Tuning a minibinder against a lipoprotein

The starting design is a 70-residue minibinder that rests its first and third helices against its target, a lipoprotein, with its opening loop alongside.

Target sequence: MKYLLASTLALVIVAASTTTNAQTSPGGDTPKQECAIGYVTGIGGAAQSFREYLATPDRDKFRFLADNPIQCKVSDEGRASGCTGITSLRHEEVSVYDDIDSTTMAVVARVELDRGTYPVIIVVQKRDVQCKEQ

Starting binder: NPFSGMDFSTSDQRILLKHMMYQAYRKNKMSLKEIFEELMEEDYSDEERKEVMEIFFEFLELILEYEAEN

Here is the predicted structure of the unmutated complex.
């Protein structure tokens, strides 16, 4: 019978775990635009509608805004969902929700809908966001 | 003043300004005269004033066109 040499292997494992901090993000990260709260001045909206807006020729963008006001279904619990359309924001406080791509992000903004003002997830251009904190 | 401090040096900002005038007109029921007076309350340079006037007339044309379609 027999046994084993587990203790020797354990030492090897310990040595491997002292090899490096394998998962450390390099310190020195540049804390730049990682903000939790910001202000938006610009156009935003439901993701598909906002992509259509951006693809619309500039001469037609105003009519697109006028014809496609933001609309959402609001549940009995006061949650907005199923949003379509576009809105404009002027220095509106938002919470950063998600990064989408190099130029756009999702934010939570308070949006006036038919039955009141509700938190809504909308897409905005990153360049229109001014971070509240460093 | 809802138009105060607006920059209109880019196409996106011109579109935003026109849309804010449209919301003032439709949602807030401001008259076109009131919108013009609020818009011109800012102290613009000569070049800025000319551009703001152009943007306002673009807005007027769009309003008239939009209402005629209805």
């Amino acid at each position: 019978m027999k046994y084993l040499l587990a203790s020797t292997l354990a030492l090897v494992i310990v040595a491997a775990s002292t090899t490096t901090n394998a998962q450390t993000s390099p310190g020195g990260d540049t804390p730049k635009q990682e903000c939790a709260i910001g202000y938006v001045t610009g156009i935003g909206g439901a993701a598909q509608s906002f992509r259509e807006y951006l693809a619309t020729p500039d001469r037609d963008k105003f009519r697109f805004l006028a014809d496609n006001p933001i609309q959402c279904k609001v549940s009995d619990e006061g949650r907005a969902s199923g949003c379509t359309g576009i809105t404009s924001l002027r220095h509106e406080e938002v919470s950063v929700y998600d990064d989408i791509d190099s130029t756009t992000m999702a934010v939570v903004a308070r949006v006036e809908l038919d039955r009141g003002t509700y938190p809504v997830i909308i897409v905005v251009q990153k360049r229109d966001v001014q971070c509240k904190e460093q | 003043n809802p138009f105060s401090g607006m920059d209109f040096s880019t196409s996106d900002q011109r579109i935003l300004l026109k849309h804010m005038m449209y919301q003032a007109y439709r949602k807030n029921k401001m008259s076109l005269k009131e919108i013009f007076e609020e818009l011109m309350e800012e102290d613009y340079s000569d070049e800025e004033r000319k551009e703001v006037m152009e943007i306002f007339f673009e807005f007027l044309e769009l309003i008239l066109e939009y209402e005629a379609e209805n």

The binder's Lys18, His19, Tyr22 and Leu62 gather around Phe62 on a target helix. Binder Leu16 lies against the target's Thr41, Gly42, Ile43 and Ser88, and the opening loop makes backbone hydrogen bonds to target Arg90. Salt bridges join binder Asp12 to target Arg127, and binder Glu65 and Glu69 to target Arg63. All structures and outcomes here come from computation, not experiment.

The first variant puts glutamine in place of Lys18, a first-helix residue lying against target Phe62. Under this mutation, predicted binding is far better, and it enters the working design. Glutamine keeps the contact, binder Phe59 and Ile63 join it, and binder Ile15 reaches target Asp58, though Glu65 loses its salt bridge. A neutral side chain may let the helices close more snugly around the aromatic ring.

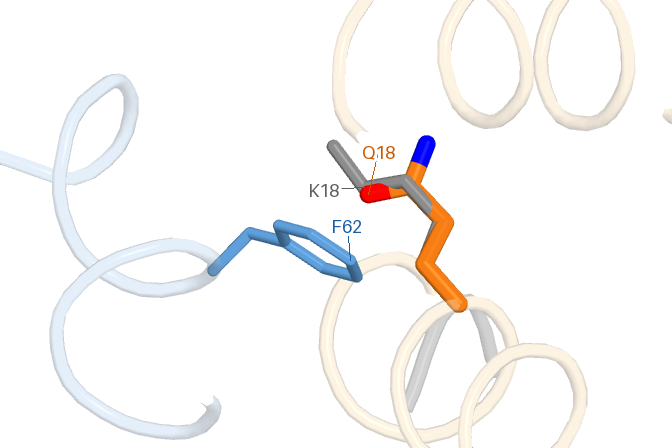
Glutamine in place of Lys18 beside target Phe62, with the old side chain gray, the new one orange and the target blue. These views use one predicted model apiece and draw its polar contacts as dashes; only those that persist from model to model count as bonds in the text.

Next come tyrosine in place of Asn1 and tryptophan in place of both Pro2 and Phe59. Asn1 has no stable contact, Pro2 grazes target Arg90, and Phe59 leans on target Phe62. These mutations severely compromise predicted affinity. Tyr1 gains a backbone hydrogen bond to target Arg90 and the other contacts persist, so the contacts leave the loss unexplained.

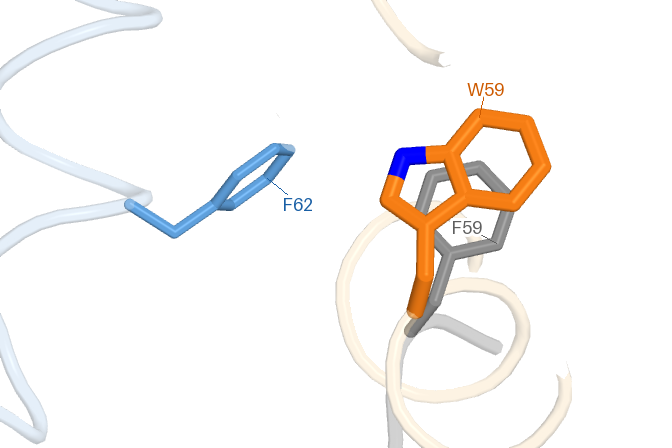
Tryptophan in place of Phe59, beside target Phe62.

Another variant has proline in place of Leu16, asparagine in place of Tyr22 and leucine in place of Glu65. On the target, Leu16 covers Thr41 and Gly42, Tyr22 covers Phe62 and Ala66, and Glu65 brushes Arg63. As far as predicted binding goes, the set is highly detrimental. No reliable pose emerges. Proline probably disrupts the first helix, though losing the tyrosine ring could matter too.

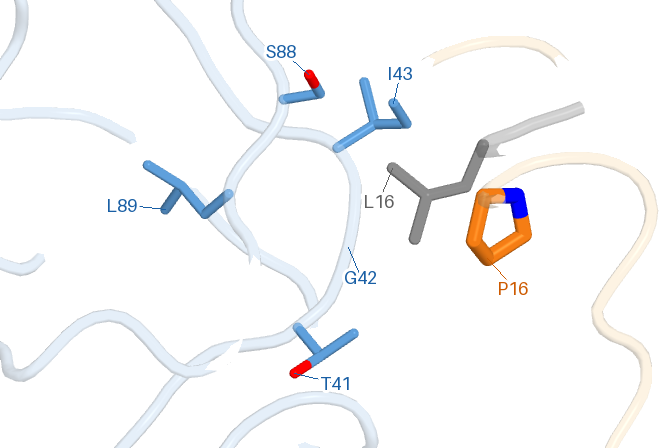
Proline in place of Leu16, overlaid on the earlier pose near target Thr41, Gly42 and Ile43.

Methionine now goes in place of both Gln18 and Tyr22, which each touch target Phe62. The binder is predicted to bind far worse. Both methionines still reach that ring, but position 22 lets go of target Ala66, and binder Ile63 leaves target Phe62. Flexible chains may fill this space less well, and the return of Glu65's salt bridge does not compensate.

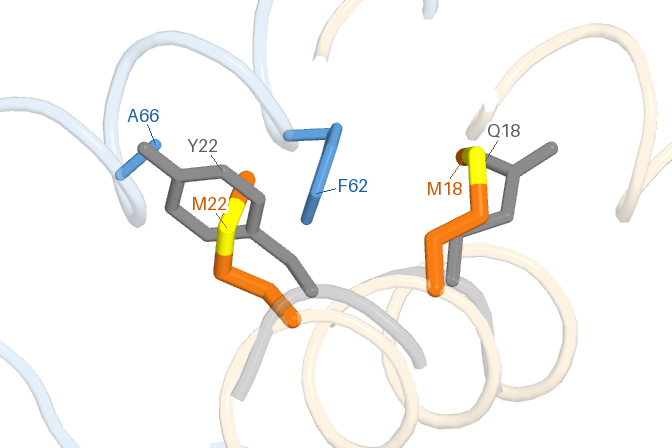
Methionine in place of Gln18 and Tyr22, with target Phe62 and Ala66.

Isoleucine in place of Tyr22 changes only the residue spanning target Phe62 and Ala66. My read of the prediction: a large loss in affinity. The binder cannot be placed with confidence, which suggests that a short, branched side chain is no substitute for the broad ring.

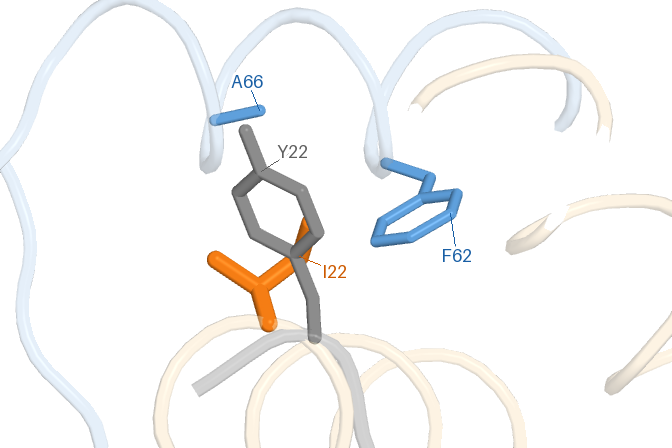
Isoleucine in place of Tyr22, with target Phe62 and Ala66.

The next variant combines alanine in place of Ser4, lysine in place of Gln18 and glutamine in place of His19. Ser4 bonds to target Arg90, Gln18 meets target Phe62, and His19 touches target Leu65 and hydrogen-bonds to target Ser88. Under these mutations, modelled binding is far worse. The pose is uncertain. Restoring lysine presumably undoes the earlier gain, and losing histidine may add to the cost.

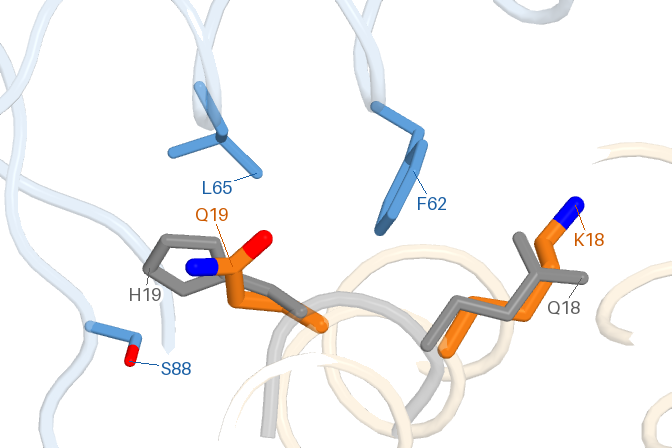
Glutamine in place of His19 and lysine in place of Gln18, with target Phe62, Leu65 and Ser88.

Then come phenylalanine in place of Leu16, glutamate in place of Lys27 and glutamine in place of Tyr66. Leu16 sits on target Thr41 and Gly42, Lys27 pairs with target Glu112, and Tyr66 lies across target Arg63, Ala66 and Asp67. The mutations sharply reduce computed affinity. With no dependable pose, crowding at 16, charge repulsion at 27 and the missing ring at 66 all remain plausible causes.

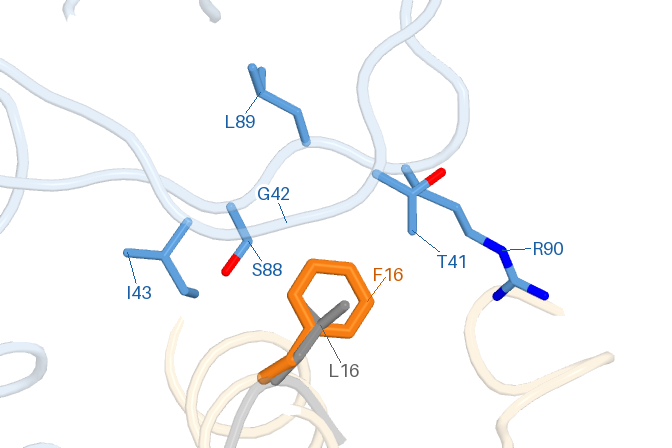
Phenylalanine in place of Leu16, near target Thr41, Gly42, Ile43 and Ser88.

Tryptophan in place of Pro2, which skims target Arg90, is now paired with glycine in place of Leu62, which presses on target Phe62. For predicted binding, the pair is very detrimental. The model settles on no clear arrangement. Glycine may both remove a hydrophobic contact and loosen the third helix.

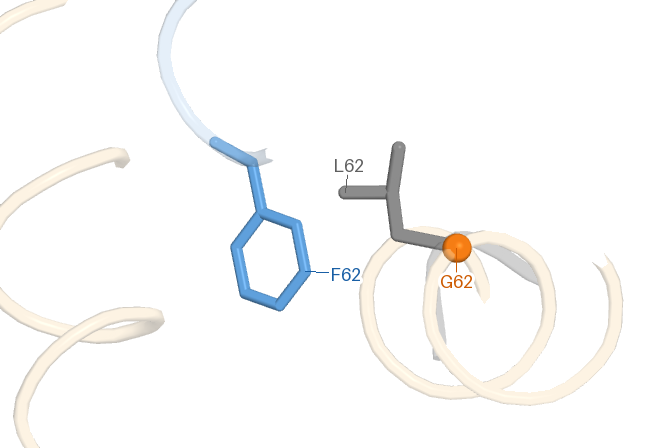
Glycine in place of Leu62, overlaid on the earlier pose beside target Phe62.

Another set has leucine in place of Phe3, asparagine in place of Asp12 and arginine in place of Tyr66. Phe3 has no lasting contact, Asp12 pairs with target Arg127, and Tyr66 hydrogen-bonds to target Ala66 and Asp67. These make the binder a far weaker one in the model. The pose shifts, Asn12 only brushes the target, and Arg66 forms a salt bridge with target Asp67. That bridge apparently cannot repay the lost one and the tyrosine's packing.

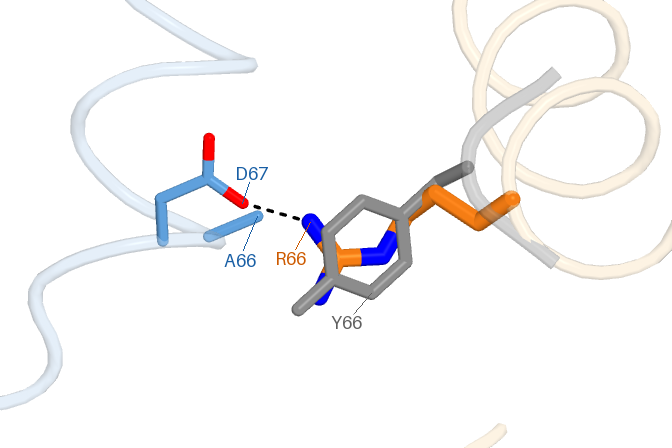
Arginine in place of Tyr66 near target Ala66 and Asp67, with the old binder overlaid on the new pose.

In the opening loop, serine goes in place of Asn1, leucine in place of Pro2 and glutamine in place of Asp7. Only Pro2 has even a light contact, with target Arg90. My read of the model: a gain in affinity, and all three join the working design. Ser1 grazes that arginine and Leu2 makes a backbone hydrogen bond to it. Removing proline may free the backbone, though no mutation is tested alone.

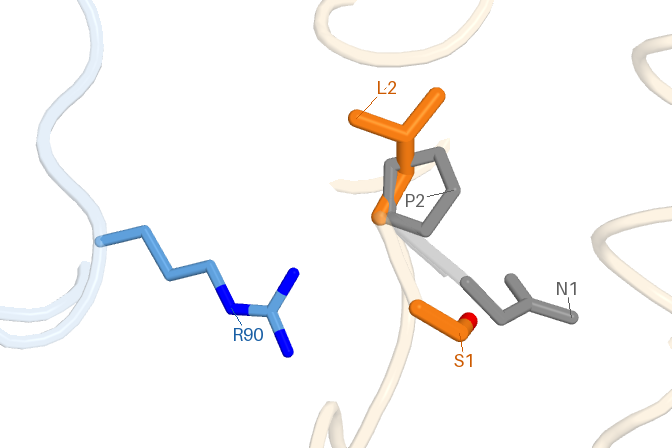
Leucine in place of Pro2 and serine in place of Asn1, beside target Arg90.

Next are glutamate in place of Ser1, valine in place of His19 and glutamine in place of Met20. Ser1 skims target Arg90, Met20 rests on it, and His19 meets target Leu65 and Ser88. Under this set, predicted binding is far worse. Val19 keeps target Leu65 but loses Ser88, while Glu1 and Gln20 scarcely reach the arginine. The lost hydrogen bond and thinner packing are likely causes.

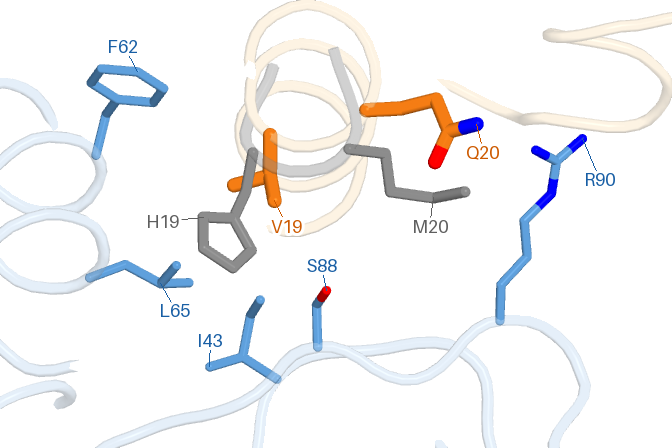
Valine in place of His19 and glutamine in place of Met20, with target Leu65, Ser88 and Arg90.

Tyrosine in place of Asn28 and alanine in place of Leu64 alter two helix positions without steady target contacts. The mutations boost predicted affinity, and both are kept. Tyr28 lightly touches target Glu112, and binder Lys27 regains its salt bridge to that residue. The pair may steady this edge of the interface.

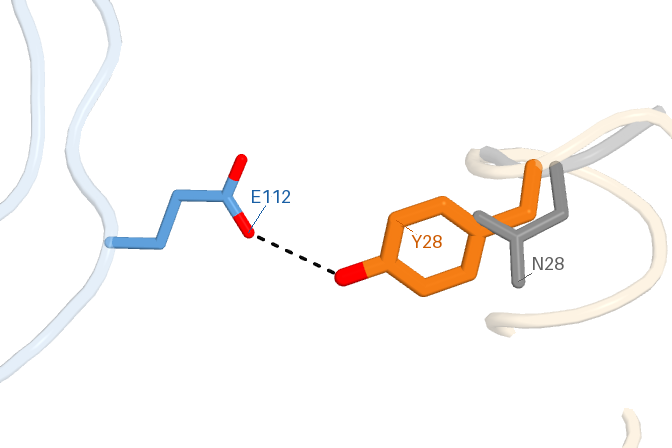
Tyrosine in place of Asn28, near target Glu112.

Alanine in place of Ser4, whose backbone bonds to target Arg90, now accompanies aspartate in place of Leu62, a neighbor of target Phe62. As far as modelled binding goes, this is highly detrimental. No trustworthy pose results. Burying a charge against the ring is probably costly, though the alanine may contribute.

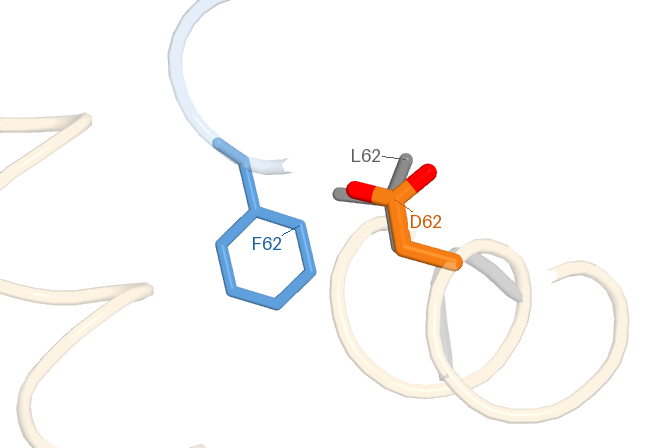
Aspartate in place of Leu62, beside target Phe62.

Leucine in place of Met6 changes a loop residue resting on target Arg90. The binder is expected to bind about the same, and methionine stays. Leucine keeps the contact and binder Ser1 adds a backbone hydrogen bond to the arginine. Either hydrophobic side chain seems adequate.

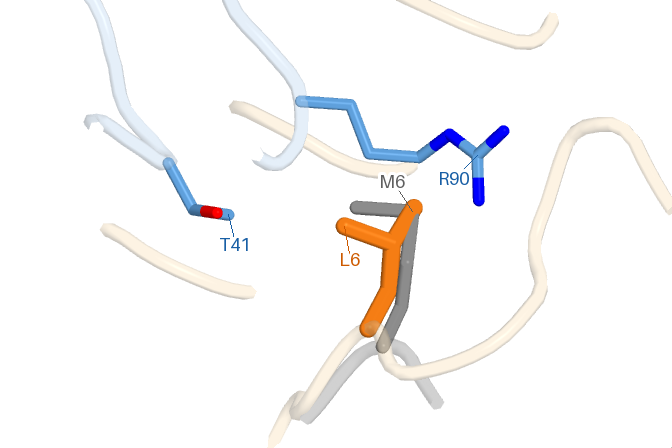
Leucine in place of Met6, with target Thr41 and Arg90.

Another variant puts tryptophan in place of both Gly5 and Asp12, and leucine in place of Phe59. The originals respectively brush the target's Arg90, pair with its Arg127 and touch its Phe62. My read of the prediction: a loss in affinity. The binder adopts a different pose in which none of the new residues holds a contact, perhaps because the salt bridge and an aromatic contact vanish together.

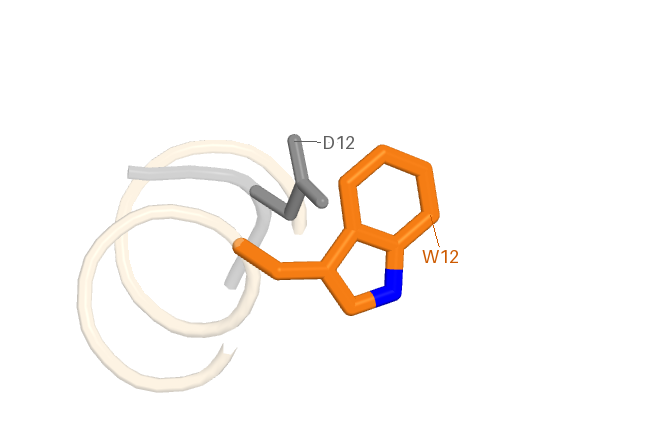
Tryptophan in place of Asp12, with the old binder overlaid on the new pose.

Now glutamate goes in place of Leu2, glutamine in place of Leu16 and arginine in place of Gln23. Leu2 bonds to target Arg90, Leu16 covers the patch around target Gly42, and Gln23 grazes target Ser88. Under these mutations, computed binding is worse. Glu2 keeps the backbone bond, Arg23 makes only glancing contact, and Gln16 hydrogen-bonds to the backbone of target Gly42 and Leu89. Those bonds may not repay the cost of burying a polar group.

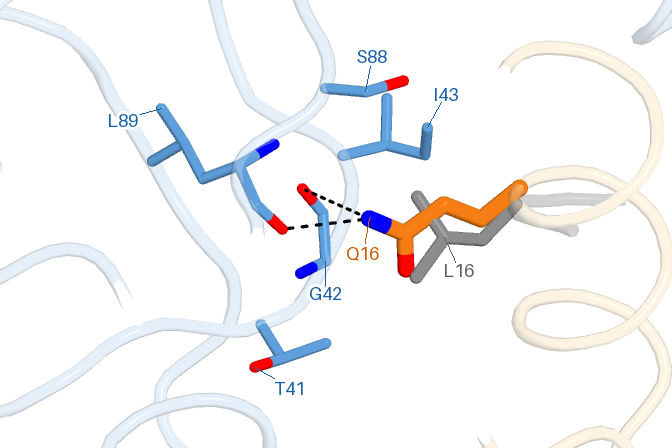
Glutamine in place of Leu16, near target Gly42, Ile43 and Leu89.

A further variant has leucine in place of both Ile15 and Ile63, and alanine in place of Leu16. Ile15 touches target Asp58 and Lys61, Ile63 meets target Phe62, and Leu16 covers the patch around target Gly42. The mutations boost predicted affinity and are kept. Leu15 nestles among target Tyr53, Lys61, Phe62 and Leu65, Ala16 retains target Gly42 and Ile43, and Leu63 only skims Phe62. Binder Met6 and Gln7 also reach target Thr41. A smaller residue at 16 may let the helix settle closer while leucine fills the neighboring hollow, but the credit belongs to the set.

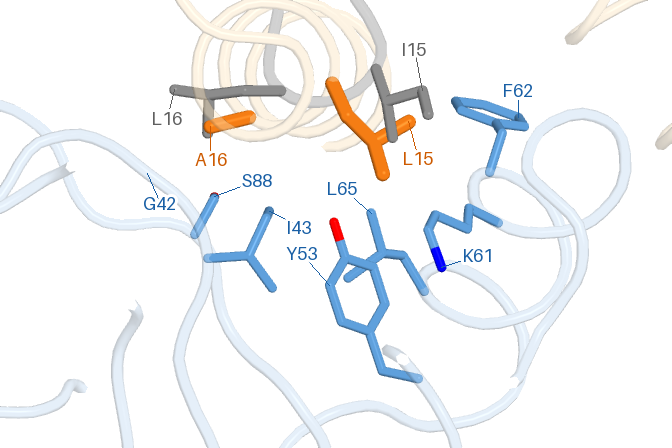
Leucine in place of Ile15 and alanine in place of Leu16, with target Gly42, Ile43, Tyr53, Lys61, Phe62 and Leu65.

That variant is the best overall, with a confidently modelled interface and far better predicted binding than the start. It carries Ser1, Leu2, Gln7, Leu15, Ala16, Gln18, Tyr28, Leu63 and Ala64.

Final binder: SLFSGMQFSTSDQRLALQHMMYQAYRKYKMSLKEIFEELMEEDYSDEERKEVMEIFFEFLELLAEYEAEN

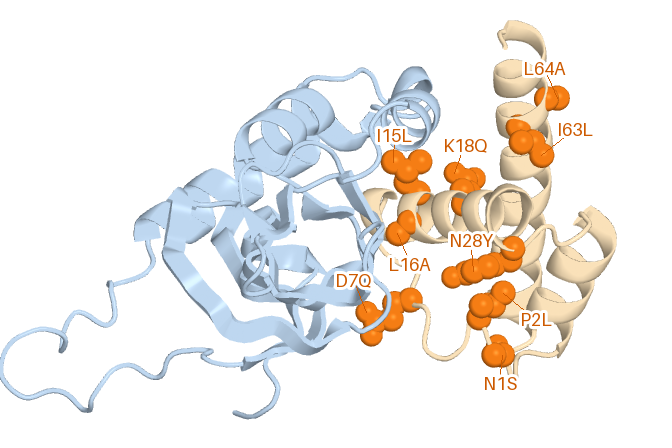
The final complex, with the target pale blue, the binder pale orange and side chains that differ from the start as orange spheres.

The predictions favor a binder that surrounds target Phe62 with uncharged side chains. The clearest evidence is for glutamine over lysine at 18 and tyrosine over isoleucine at 22. Combined mutations also support Leu15, Phe59 and Leu62 around that ring, and a nonpolar residue at 16, where alanine suffices alongside Leu15.

Around this core, the favored design holds target Ser88 with His19, target Arg127 with Asp12, target Glu112 with Lys27, and target Arg63, Ala66 and Asp67 with Tyr66. Met20 and the opening loop's backbone engage target Arg90. The predictions argue against giving up the rings at 19, 22 and 66, against proline, phenylalanine or glutamine at 16, and against glycine or aspartate at 62, though most of these warnings rest on mutations made in groups.